Student: What is the target, and where does the binder sit?

Tutor: It is NapD, a chaperone from Gammaproteobacteria. An 81-residue helical minibinder lies across its strands, where hydrophobic and acidic side chains are exposed. All structures and outcomes here are computed, not measured.

Student: Here is the target: MNSEFHISSFIVQAKPEHLEALLETLKTLTGVEIHQTSPEGKIVLTLECNNTGEISDITTAIGQMKGVLSCNMVFHQIEQEPANEHHNTNSLTLERG

And the starting binder: SLERLLAALAATEDPDEIARIVEGVLRELERSGTQFSGEHLNMLSDLARRAKTASPSERREIIVELMALVAFAIKFVRRNN

Backbone model:
Amino acid sequence: MNSEFHISSFIVQAKPEHLEALLETLKTLTGVEIHQTSPEGKIVLTLECNNTGEISDITTAIGQMKGVLSCNMVFHQIEQEPANEHHNTNSLTLERG
Amino acid sequence: SLERLLAALAATEDPDEIARIVEGVLRELERSGTQFSGEHLNMLSDLARRAKTASPSERREIIVELMALVAFAIKFVRRNN
Repeated sequence: MNSEFHISSFIVQAKPEHLEALLETLKTLTGVEIHQTSPEGKIVLTLECNNTGEISDITTAIGQMKGVLSCNMVFHQIEQEPANEHHNTNSLTLERG
Repeated sequence: SLERLLAALAATEDPDEIARIVEGVLRELERSGTQFSGEHLNMLSDLARRAKTASPSERREIIVELMALVAFAIKFVRRNN
């Protein structure tokens, strides 16, 4: 069974007066990264998660947050993890960046 | 870097600057060695071209779309490198 991984990007439109509180809430969501915001209330974010159900749950939750006018997925890609998990992280035993 | 280019997109409404930023994004993706799909690369170029003839309001929407695609590219590169 292959593990799958989802990367998606979203544009959220929010009322400007709710923007700061909304950003605080969005930052608490696992897998969500906020990349840009505008004073008009547009938010560009990405979501990394492991299954389609998580995308649906998080999209629904964002759409229900106070001040959110819309939450639209712009881009979505499913990646398959390698079938074998034995590929080495690298030959250097401990380096991660 | 892609992060700096994303911030530059957020700061401009000039269609010529948008085109230069997208060219920079394409170079960064090529240099990263990732297998970013040709369809997505075409979307970047197409959005930049459309921004040149767009109305101001259409251009703002195109910029937001470009930012979402570059944000995706940032995560894609991080995941695959």

Tutor: Each variant changes the binder and is compared with the parent sequence, the best so far. Only improvements carry forward.

Student: A68, in helix 4, touches target V74, and its backbone hydrogen-bonds to target S9. Is predicted binding better with A to Q at position 68?

Tutor: No, far worse. Glutamine bonds to target S9 and contacts F10, I11, V74 and F75, but probably crowds a tight spot.

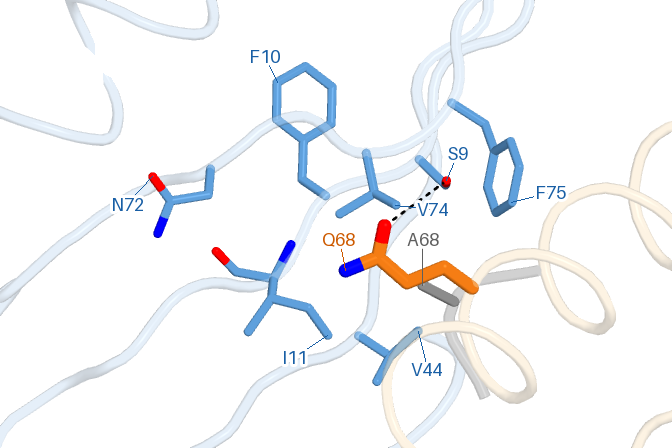
A to Q at position 68 near target S9, I11 and V74, with the old side chain gray, the new orange and target residues blue. Throughout, dashed lines are the polar contacts of just the one model drawn; the text goes by what most predictions agree on, which may be fewer bonds.

Student: L6 touches target H35 and Q36, F72 touches target I7, F75 and Q77, and R79 touches target F5. Would L to I at position 6, F to L at 72 and R to D at 79 disrupt modelled binding?

Tutor: No, they enhance it, giving a new parent sequence. I6 keeps target Q36, L72 meets target I7, S8 and F75, and binder F76 gains target I7 and Q77. D79 sits near the like-charged target E48 and E79, so not every change need be helping.

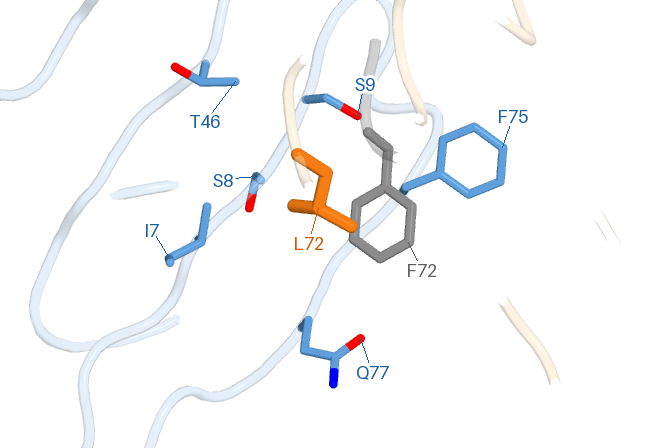
F to L at position 72, near target I7, S8 and F75.

Student: R78 forms a salt bridge with target E33. How would you classify R to Y at position 78?

Tutor: Strongly detrimental to predicted affinity. Tyrosine finds no lasting contact, and the lost charge pairing is the likely cost.

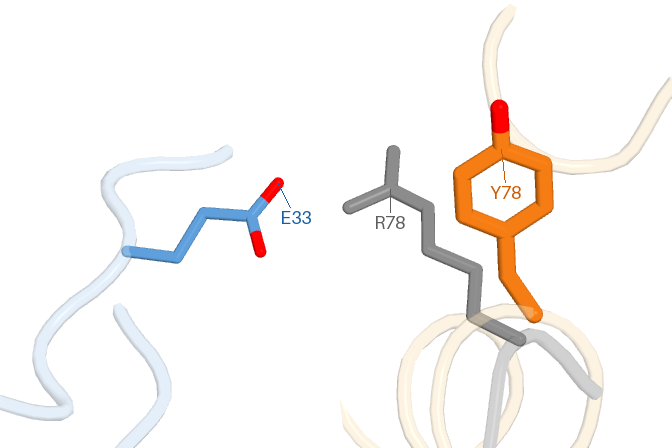
R to Y at position 78, near target E33.

Student: N81, at the binder's tip, has no stable contact. Is the target expected to be held less tightly after N to I at position 81?

Tutor: No, about equally tightly. Isoleucine reaches target F5, I7 and E79, but a chain end may be too mobile to profit.

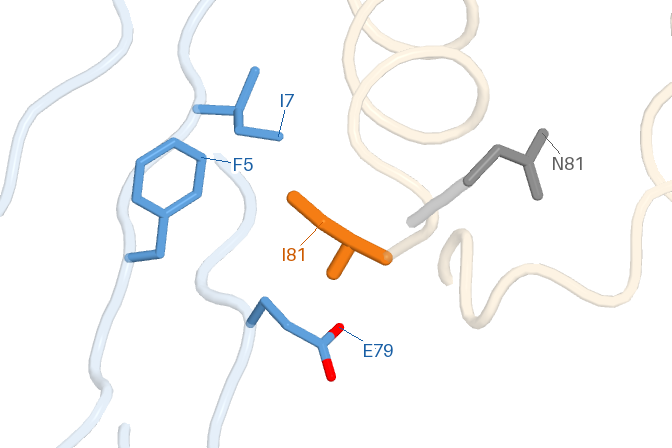
N to I at position 81, overlaid near target F5, I7 and E79.

Student: D79 faces target E48 and E79. Is D to P at position 79 a downgrade?

Tutor: No, a predicted lateral move. Proline makes no lasting contact. Relief from repulsion may be offset as binder K75 loses target H35 and binder R78 loses target E33.

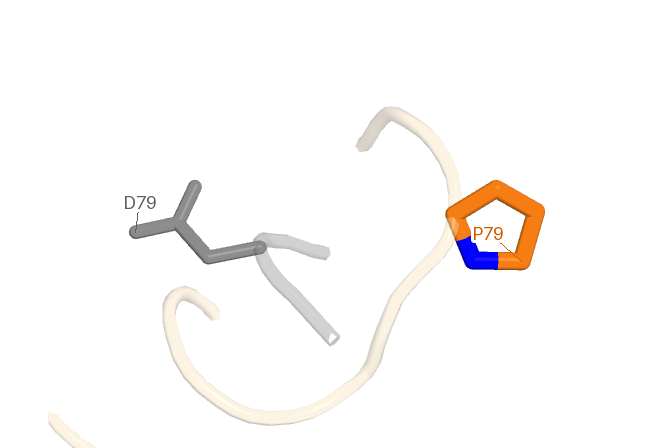
D to P at position 79, overlaid, with no target residue close enough to draw.

Student: A10, in helix 1, rests on target Q36. Is A to L at position 10 likely to make the binder stickier?

Tutor: No, it is predicted to be much less sticky. Leucine meets target S38 instead, and binder H40 loses its hydrogen bond to target Q77. The bulk may unseat the binder.

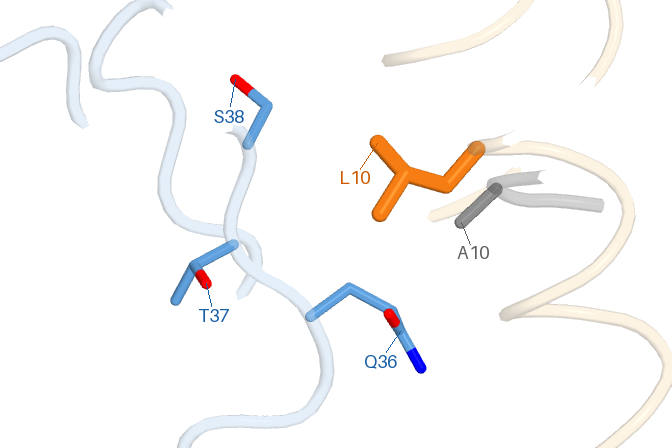
A to L at position 10, near target Q36 and S38.

Student: A7 grazes target Q36, S32 grazes target E95, and R60 has no stable contact. Is modelled binding better with A to I at position 7, S to E at 32 and R to L at 60?

Tutor: No, far worse. No reliable pose emerges, so contacts cannot say which change is responsible.

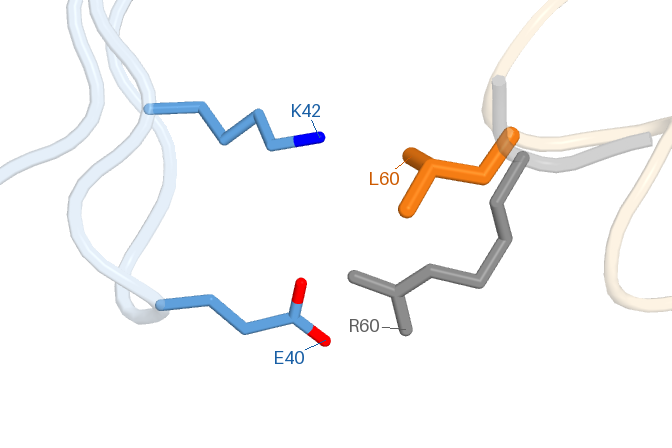
R to L at position 60, laid onto the earlier pose near target E40 and K42.

Student: K75 pairs with target E33 and E48 and touches I7, H35 and T46. Would K to R at position 75 disrupt binding?

Tutor: No, predicted binding looks undisturbed. Arginine loses target H35 but keeps both salt bridges, suggesting that the charge matters most.

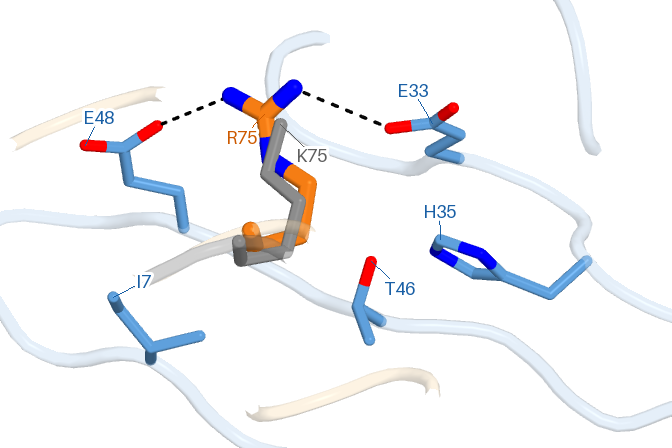
K to R at position 75, near target E33 and E48.

Student: A68 meets target S9 and F75, D79 faces target E48 and E79, and N80 hydrogen-bonds to target E79. How would you classify A to S at position 68, D to N at 79 and N to L at 80?

Tutor: Detrimental, by prediction. S68 adds target I11 and V74, N79 bonds to target E48, and L80 only skims target E79. A hydroxyl among hydrophobic groups or the lost bond at 80 could be responsible.

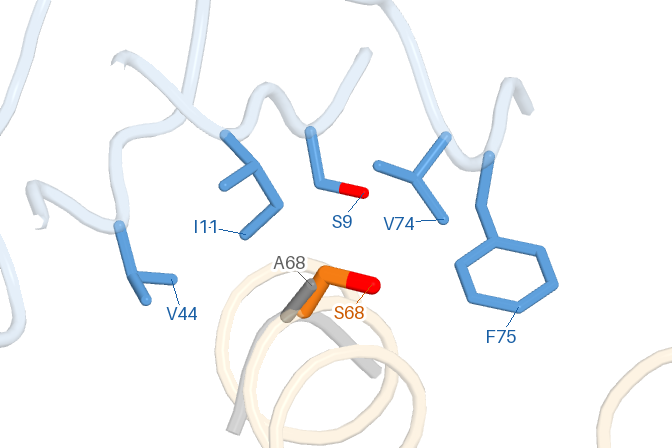
A to S at position 68, near target S9, I11 and V74.

Student: L69 lies against target F75. Is the target bound less tightly after L to M at position 69?

Tutor: No, about as tightly in the prediction. Methionine adds target V74, but the pose shifts and binder V64 loses target K42, so gains and losses may cancel.

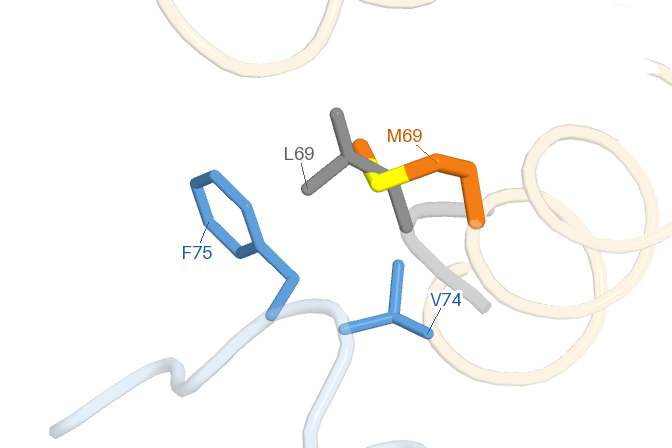
L to M at position 69, near target V74 and F75.

Student: D79 still faces target E48 and E79. Is D to R at position 79 a downgrade?

Tutor: No, a predicted upgrade, and the new parent sequence. The restored arginine touches target F5 and forms salt bridges with E79 and E81, apparently turning repulsion into attraction.

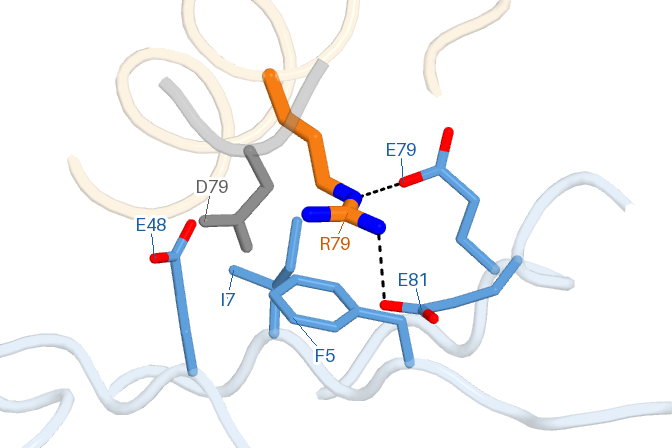
D to R at position 79, near target F5, E79 and E81.

Student: A68 sits against target S9 and F75. Is A to V at position 68 likely to make the binder stickier?

Tutor: No, far less sticky, as modelled. Valine keeps the backbone bond and adds target I11, V44 and V74. Since hydrophobic valine and polar glutamine both fare badly, size is the likely problem.

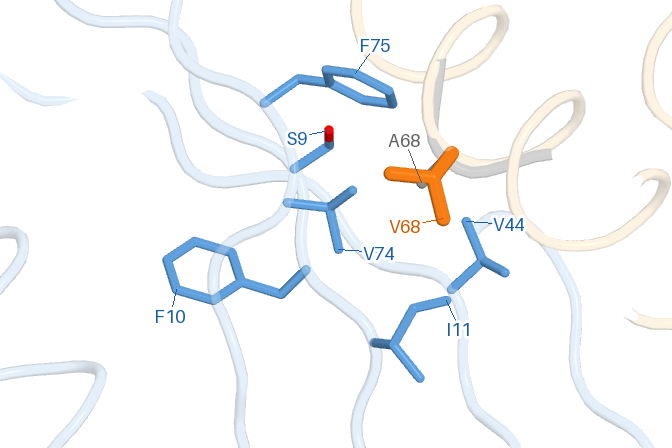
A to V at position 68, near target S9, I11 and V44.

Student: A71 touches target H35. Is predicted binding better with A to Y at position 71?

Tutor: No, about the same. Tyrosine keeps target H35 and hydrogen-bonds to Q36, while binder I6 loses target Q36 and binder M67 loses target V44. The ring seems to fit by trading contacts.

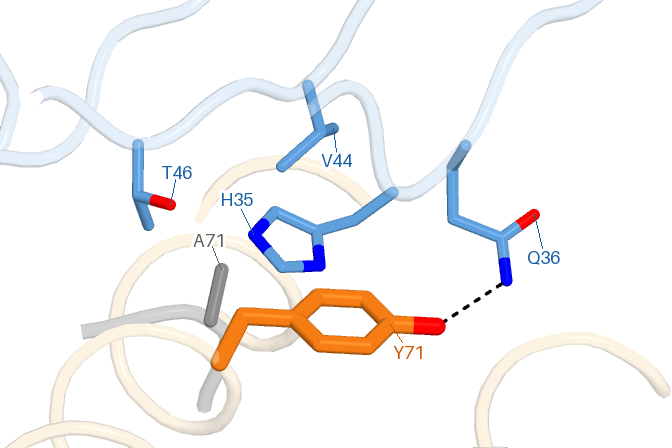
A to Y at position 71, near target H35 and Q36.

Student: M67 touches target Q36 and V44, I74 touches target H35, and K75 pairs with target E33 and E48. Would M to L at position 67, I to E at 74 and K to Y at 75 disrupt binding?

Tutor: Yes, predicted binding is badly disrupted. L67 only brushes target V44, E74 bonds to target H35, and Y75 bonds to target E48. Losing both salt bridges is a plausible cause, though it isn't isolated.

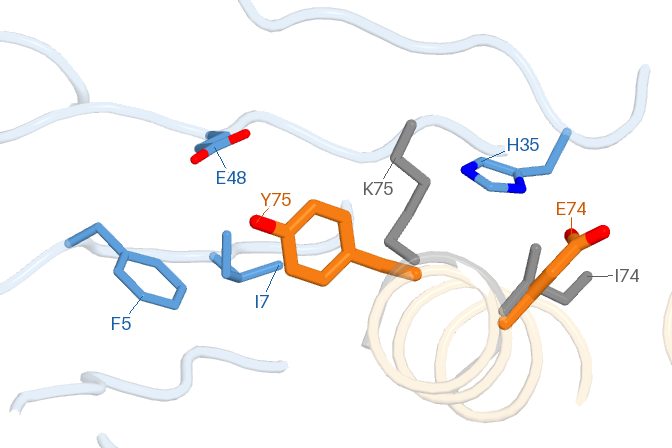
K to Y at position 75 and I to E at 74, overlaid near target H35 and E48.

Student: A68 meets target S9 and F75, L69 meets target F75, and L72 meets target I7 and S8. How would you classify A to V at position 68, L to D at 69 and L to K at 72?

Tutor: Strongly detrimental in the prediction, with no trustworthy pose. V68 is costly even alone, and two charges on a hydrophobic face probably add to that.

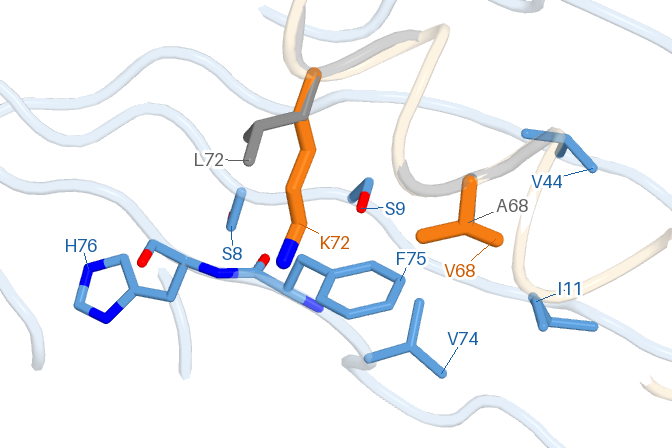
L to K at position 72 and A to V at 68, laid onto the earlier pose near target S9 and F75.

Student: I6 touches target Q36, A68 target S9 and F75, and L69 target F75. Is the target bound less tightly after I to T at position 6, A to N at 68 and L to I at 69?

Tutor: Yes, far less tightly, by prediction. T6 and I69 keep their partners, while N68 bonds to target S9 and the F10 backbone. Crowding at 68 is suspect again, though the others may contribute.

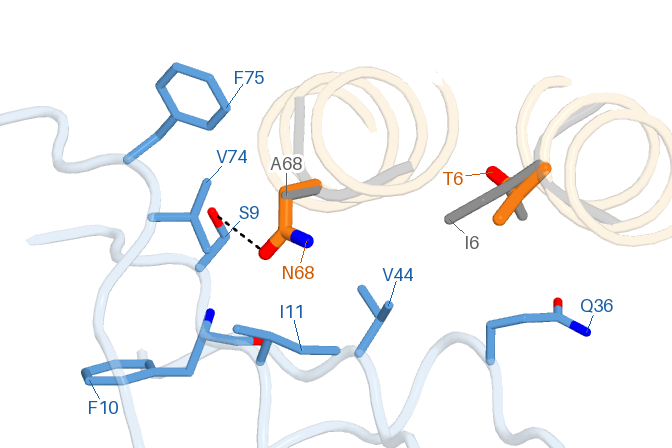
A to N at position 68 and I to T at 6, overlaid near target S9, F10 and Q36.

Student: L72 lies on target I7 and S8. Is L to K at position 72 a downgrade?

Tutor: Yes, a large predicted downgrade. Lysine bonds to the target's I7 backbone, but partly burying its charge is probably expensive. Binder R79 also loses its bridge to target E81.

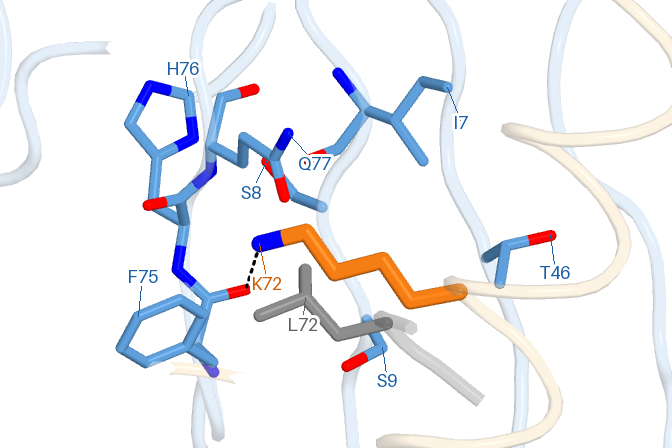
L to K at position 72, near target I7 and S8.

Student: From that same leucine on target I7 and S8, is L to F at position 72 likely to make the binder stickier?

Tutor: Yes, stickier as modelled, and it is kept. The ring spans target I7, F75 and Q77, probably covering this patch better than leucine.

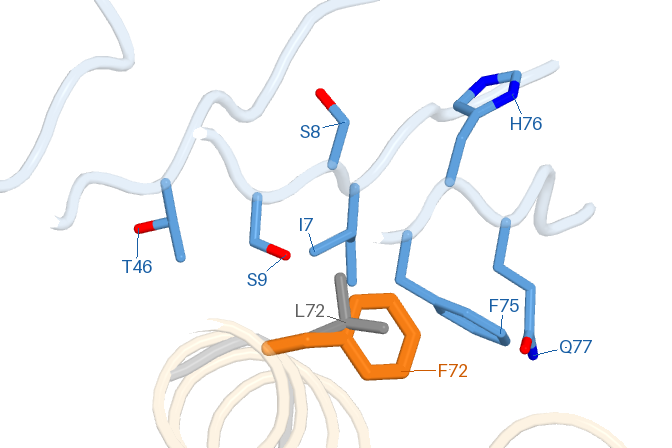
L to F at position 72, near target I7, F75 and Q77.

Student: Which design is best overall?

Tutor: This one: SLERLIAALAATEDPDEIARIVEGVLRELERSGTQFSGEHLNMLSDLARRAKTASPSERREIIVELMALVAFAIKFVRRNN

Its modelled interface is confident, and it is predicted to bind far better than the start. With F72 and R79 restored, the only difference is L to I at position 6. That isoleucine touches target Q36, but its contacts don't explain the gain.

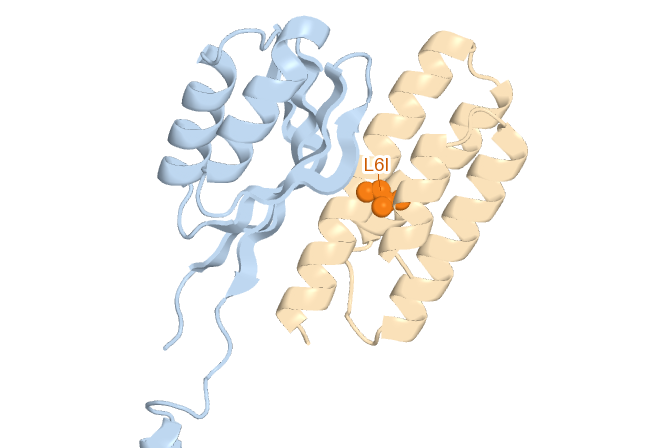
The final complex, with the target pale blue, the binder pale orange and the side chain that differs from the start as orange spheres.

Student: So what does this target want from a binder?

Tutor: The predictions favor an interface carried by helix 4. They favor alanine at 68 against target S9, a hydrophobic residue at 69 on target F75, and phenylalanine at 72 over target I7 and F75. Positive charges at 75, 78 and 79 complement target E33, E48, E79 and E81. In helix 1, they favor isoleucine at 6 and alanine at 10, beside target Q36. They disfavor bulk at 10 or 68, lysine at 72, aspartate at 79 and giving up the salt bridge at 78. Extra contacts alone, as at 71 and 81, bring no predicted gain.